Mutations of a minibinder against an Azohydromonas CHAD domain-containing protein

The target is a CHAD domain-containing protein from Azohydromonas.

Target sequence: MHTLWNTVRDDHQTIRIYLDKIEGLKRERPQLRCAALRELLAFVAARDAALAEVLPMAGAPAHAAQALQARRRACRHALFQGLRLEPHSADWWSFFADGRRRLMAGMRWEEMLLRRMSPPRDAEALLDAYVDRRERLLPHARAQLQRLQARPEPEEMPLPAAA

Starting binder sequence: MKEKEFKKEIQKYIKKLKKLVKKIKKNPDDDDIVEKGYKKAKKLRKKVRKLAKKHPDYKEVGRELKRKFERNFRLIQVKKVFNKKKKK

All structures and outcomes here are computed predictions, and measurements at the bench might tell a different story.

Mutant 1. Q77K, in the binder's third helix, comes out behind the starting design in the prediction. Gln77 only brushes target Arg142, and with lysine the complex cannot be modelled with confidence. Placing a positive charge near that arginine may be unfavorable. The starting design remains the current lead.

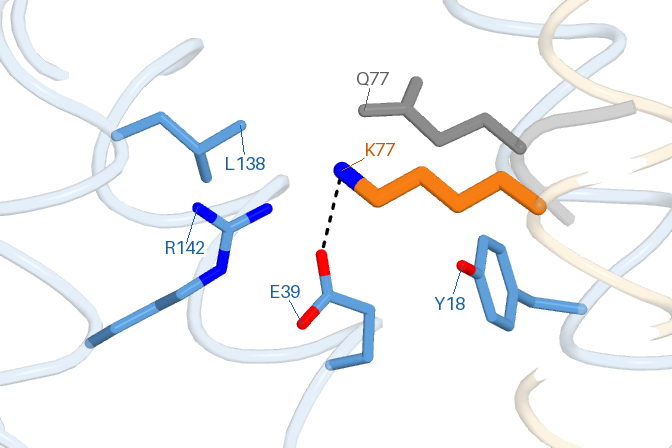
Q77K near target Tyr18, Glu39, Leu138 and Arg142, with the old side chain in gray, the new one in orange and target residues in blue. Throughout, dashed lines are the polar contacts of just the one model drawn; some don't hold up in repeat predictions, and the text doesn't count them.

Mutant 2. With Q77Y, at the same position, the modelled interface deteriorates. A large aromatic ring replaces the glutamine that grazed target Arg142, and the binder's placement becomes uncertain. The contacts do not explain the loss, and the current lead is unchanged.

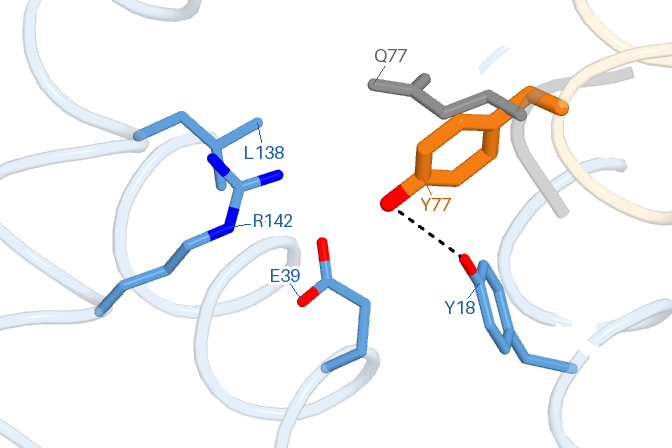
Q77Y with target Tyr18, Glu39, Leu138 and Arg142.

Mutant 3. R67M, also in the third helix, falls behind the current lead in the prediction. Arg67 rests against target Asn6 and forms a salt bridge with target Asp10. Methionine is long and flexible but uncharged, so losing that bridge is a plausible cause, although the mutant gives no dependable structure to check. Arg67 stays.

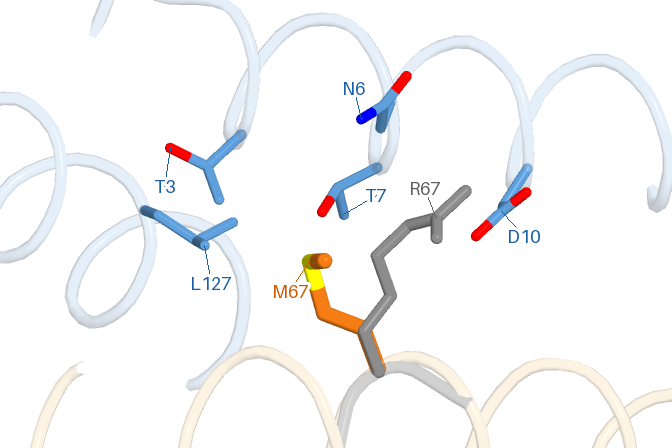
R67M laid onto the earlier design's pose, with target Asn6, Thr7 and Asp10.

Mutant 4. R63E reverses a charge one helical turn earlier, and the modelled interface deteriorates. Arg63 lies along target Glu124, Leu127 and Asp128, forming salt bridges with the acidic pair. Glutamate would probably turn that attraction into repulsion. No reliable binding mode emerges, and the mutation is dropped.

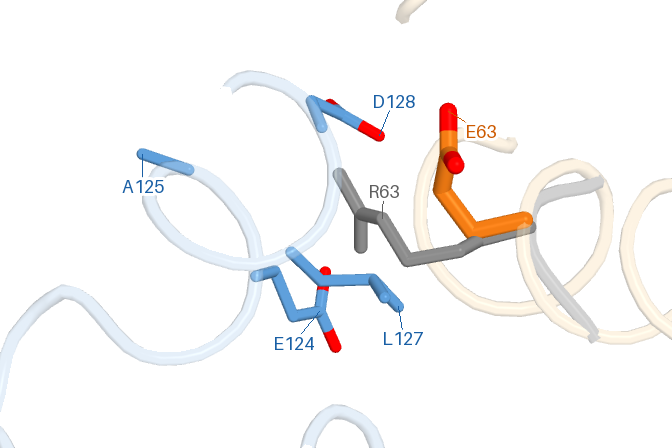
R63E superimposed on the earlier design's pose, with target Glu124, Leu127 and Asp128.

Mutant 5. E60N, early in the third helix, comes out about level with the current lead in the prediction. Glu60 sits against target Glu124 despite their like charges, whereas the neutral asparagine hardly reaches it. Elsewhere, binder Arg63, Arg67 and Val78 gain packing against target Thr3, Asp10 and Ile17, respectively. These changes bring no net advantage, which suggests that the apparent repulsion costs little. Glu60 is retained.

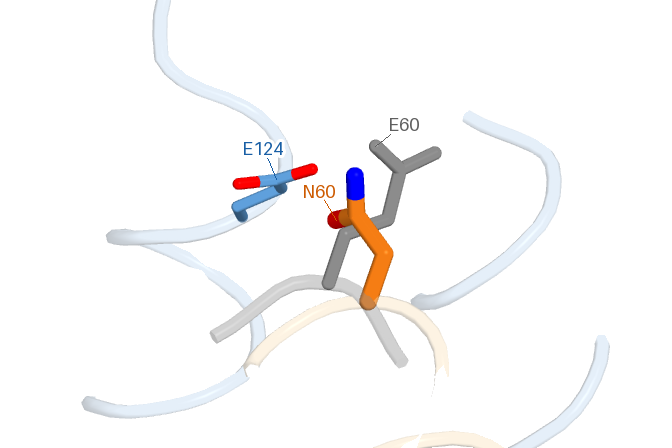
E60N beside target Glu124.

Mutant 6. The mutation R49M, in the second helix, comes out behind in the prediction. Arg49 makes only marginal contact with target Glu135, yet with methionine the binder is no longer placed with confidence. Opposite charges attract beyond touching distance, so the arginine may contribute more than its faint contact suggests. It is kept.

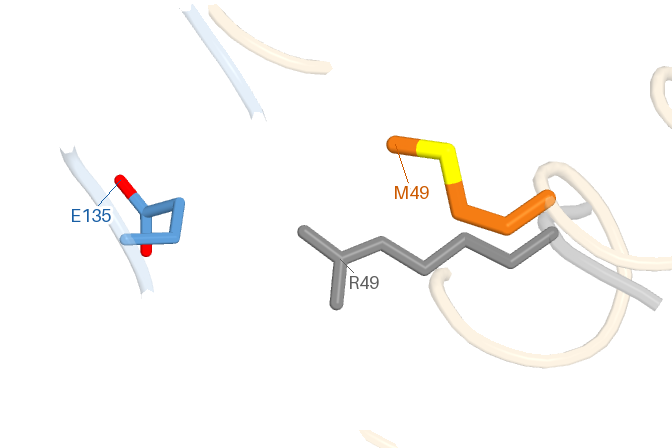
R49M beside target Glu135.

Mutant 7. With V78F, in the third helix, the modelled interface deteriorates. Val78 nestles against target Tyr18 and Lys21. Phenylalanine is also hydrophobic, but its rigid ring may be too bulky for this space, an inference that the mutant's poorly defined complex cannot confirm. The mutation is set aside.

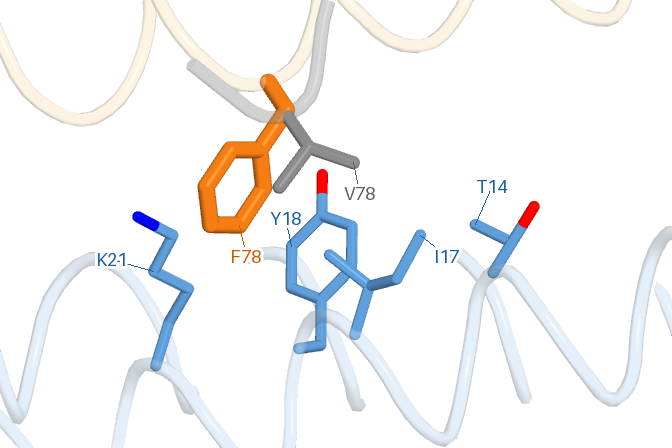
V78F with target Thr14, Ile17, Tyr18 and Lys21.

Mutant 8. R63Q and F82L, both in the third helix, together come out behind in the prediction. Glutamine cannot reproduce the salt bridges from Arg63 to target Glu124 and Asp128. Leucine offers less surface than Phe82, which occupies a largely hydrophobic patch formed by target Tyr18, Lys21, Ile22, Leu25 and Ala36. The new contacts are uncertain, and either mutation or both could be responsible. Neither is carried forward.

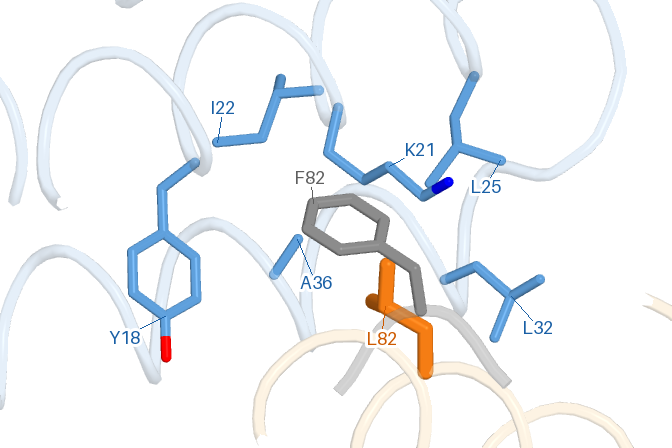
F82L among target Tyr18, Lys21, Ile22, Leu25, Leu32 and Ala36.

Mutant 9. V81W in the third helix is paired with K88Q at the end of the binder's tail, and the modelled interface deteriorates. Val81 fits against target Tyr18, Ala36 and Glu39, while Lys88 has no lasting contact with the target. Crowding by tryptophan is the likelier explanation, but the mutations are not separated and the complex is not reliably modelled. Both are dropped.

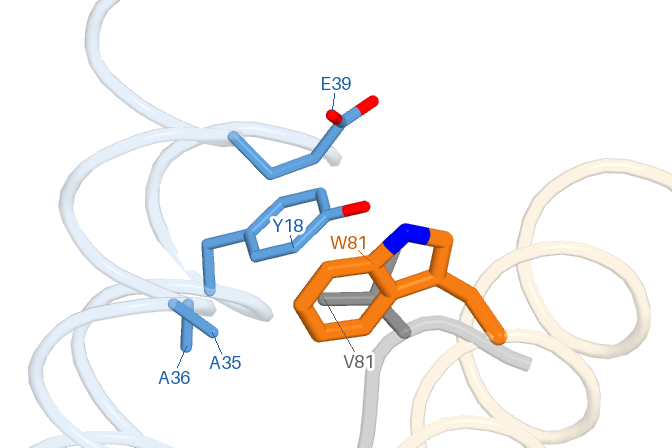
V81W with target Tyr18, Ala35, Ala36 and Glu39.

Mutant 10. K59E and L75E, both in the third helix, leave the design behind the current lead in the prediction. Lys59 just reaches target Asp128, and Leu75 skims target Ile17. The mutant, which has no well-defined docking position, would bring one carboxylate toward an aspartate and another toward a hydrophobic side chain. Either could be unfavorable, and neither is adopted.

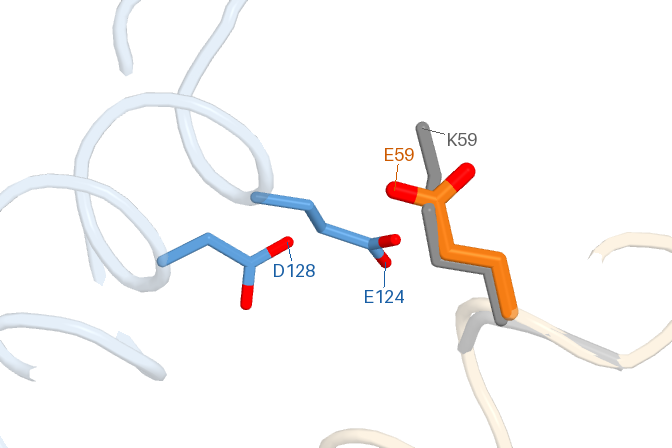
K59E laid onto the earlier design's pose, with target Glu124 and Asp128.

Mutant 11. Under V81N the modelled interface deteriorates. Asparagine is close to valine in size, but its polar amide is probably a poor substitute for the methyl groups that meet target Tyr18, Ala36 and Glu39, since burying an amide without hydrogen-bond partners is costly. The mutant's own contacts cannot be read with confidence. Val81 stays.

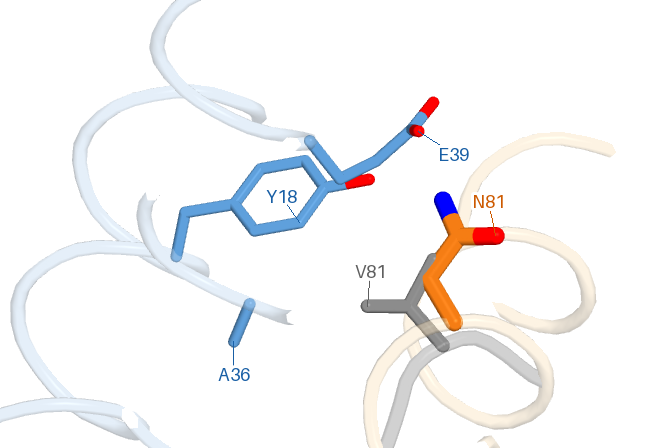
V81N superimposed on the earlier design's pose, with target Tyr18, Ala36 and Glu39.

Mutant 12. V78I comes out far ahead in the prediction. Isoleucine keeps valine's contacts with target Tyr18 and Lys21 and extends to target Ile17, while binder Lys87 gains a contact with target Leu32. One extra carbon on a similarly branched side chain seems to fill the available space. Since phenylalanine fares worse than valine here, shape appears to matter as well as hydrophobicity. This mutant becomes the current lead.

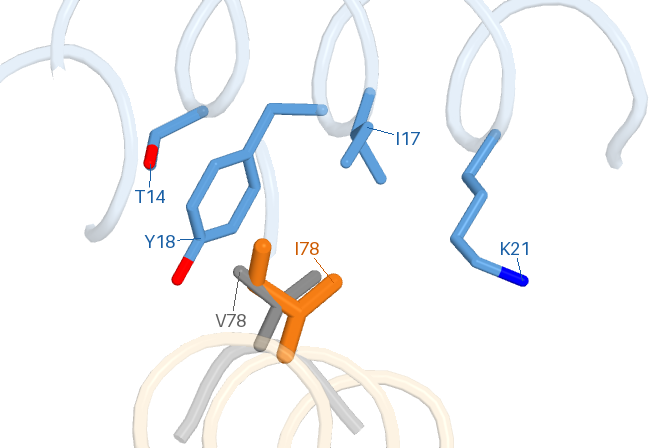
V78I with target Thr14, Ile17, Tyr18 and Lys21.

Mutant 13. Q11R in the first helix and Q77Y in the third are added together, and the modelled interface improves. Binder position 11 has no persistent target contact before or after. Where Gln77 only grazed target Arg142, Tyr77 lies against target Glu39 and hydrogen-bonds to both Glu39 and Arg142, as suits a hydroxyl that can donate and accept. The contacts point to the tyrosine, but Q77Y alone comes out behind in mutant 2. Ile78 may seat the helix so that the ring fits, or Arg11 may help indirectly, and this pair cannot distinguish the two. Both mutations join V78I in the current lead.

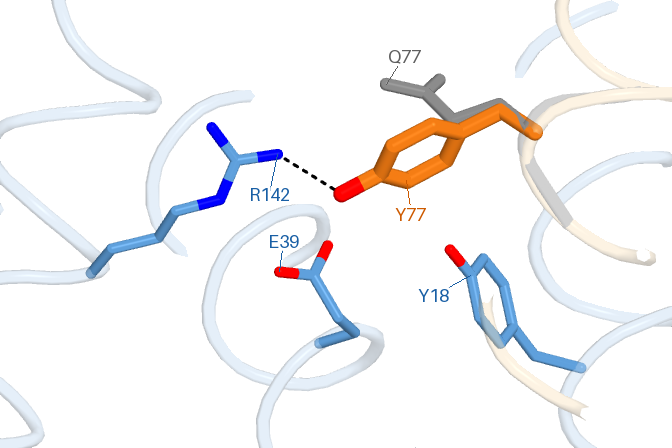
Q77Y with target Tyr18, Glu39 and Arg142.

Mutant 14. R71F, midway along the third helix, moves ahead of the current lead in the prediction. Arg71 touches target Asp10 but by now lacks the salt bridge it makes in the starting design. Phenylalanine keeps that contact and adds target Gln13, and binder Arg67 gains packing against target Thr7. With the charge apparently doing little, a flat ring may cover this stretch of target helix better. R71F is carried forward.

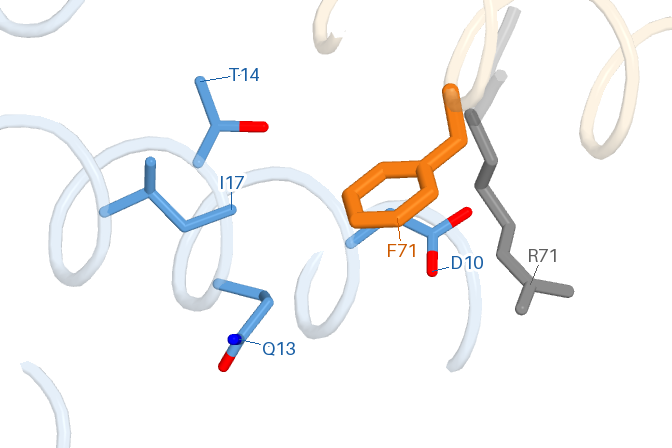
R71F with target Asp10, Gln13, Thr14 and Ile17.

Mutant 15. With R74Q, one turn further along, the modelled interface deteriorates. In the current lead, Arg74 forms a salt bridge with target Asp11, hydrogen-bonds to target Thr14 and lies against both Thr14 and target Phe43. The shorter, neutral glutamine retains only the packing against Thr14. It also removes a positive charge near target Arg134, but that relief seems too small to repay the lost contacts. Arg74 is kept.

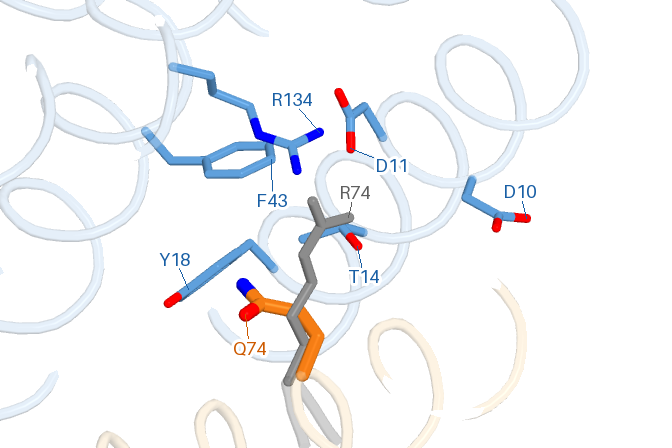
R74Q with target Asp11, Thr14, Phe43 and Arg134.

Mutant 16. F71L comes out behind in the prediction. Leucine still meets target Asp10 but loses the ring's contact with target Gln13. Binder Arg67 also loses its packing against target Asn6, Thr7 and Asp10, while binder Lys59 gains some against target Asp128. Hydrophobicity alone therefore seems insufficient at position 71, where the broader ring may also help hold the neighboring turn in place. Phe71 remains.

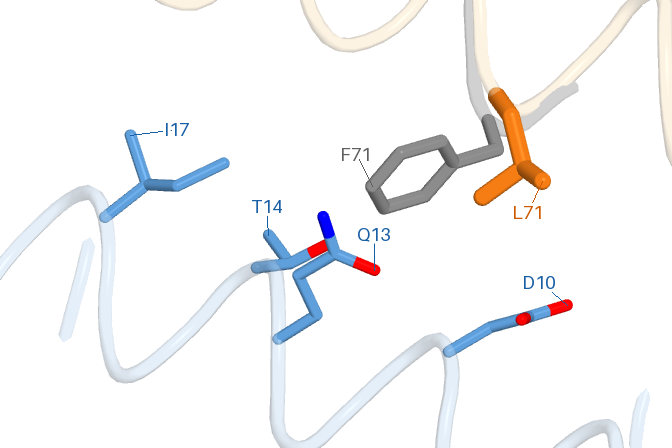
F71L with target Asp10, Gln13, Thr14 and Ile17.

Mutant 17. With R67L the modelled interface deteriorates sharply. Arg67 runs along target Asn6, Thr7 and Asp10 and forms a salt bridge with Asp10. Leucine gives up all of this and instead contacts target His2, Leu127 and Val131, with binder Glu64 also reaching His2. The new packing does not make up the difference. As methionine also loses here, the position probably depends on arginine's charge and reach. The mutation is rejected.

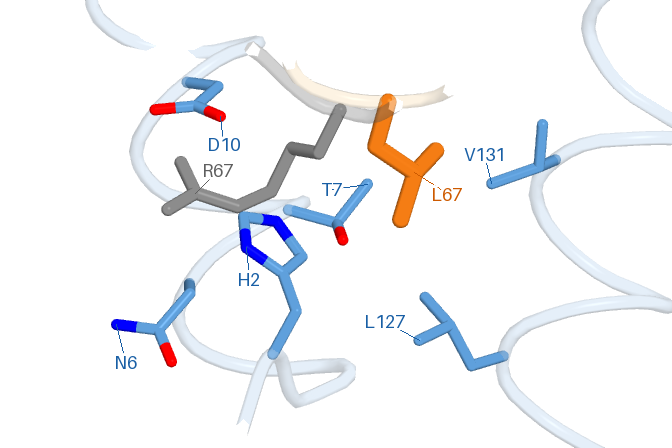
R67L with target His2, Asn6, Thr7, Asp10, Leu127 and Val131.

The best design overall is mutant 14, which carries Q11R, R71F, Q77Y and V78I. It comes out far ahead of the starting design in the prediction, and its interface is modelled with confidence.

Final binder sequence: MKEKEFKKEIRKYIKKLKKLVKKIKKNPDDDDIVEKGYKKAKKLRKKVRKLAKKHPDYKEVGRELKRKFEFNFRLIYIKKVFNKKKKK

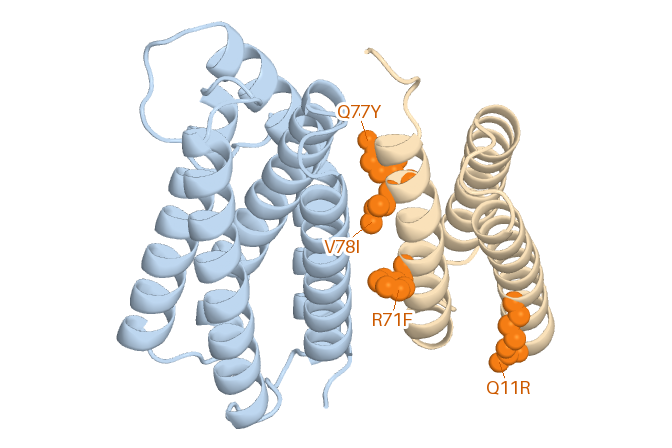
The final complex, with the target in pale blue, the binder in pale orange and the side chains that differ from the start as orange spheres.

Against this target, the predictions favor a binder whose third helix pairs positive charges at one end with closely fitted hydrophobic side chains at the other. Binder Lys59 and Arg63 form salt bridges with target Asp128, Arg67 with target Asp10, and Arg74 with target Asp11. From the second helix, Arg45 and Arg49 pair with target Glu135. Among these charges, position 71 does best with an aromatic ring over target Asp10 and Gln13.

At the hydrophobic end, the favored residues are isoleucine at 78 against target Ile17, Tyr18 and Lys21, and a small nonpolar valine at 81 against target Ala36 and Glu39. Binder Phe82 covers the patch around target Ile22 and Leu25, and binder Tyr77 links target Glu39 and Arg142. The case for these two is less direct, since Phe82 is changed only in a double mutant and Tyr77 comes out ahead only alongside Ile78 and Arg11.

The predictions argue against removing the positive charge at binder positions 49, 63, 67 or 74, trimming the ring at 71 to leucine, and placing lysine at 77, phenylalanine at 78 or asparagine at 81. Tryptophan at 81 and glutamates at 59 and 75 also look unfavorable, though only on the evidence of double mutants. Removing a like-charge pairing, as at binder positions 60 and 74, does not by itself improve predicted binding.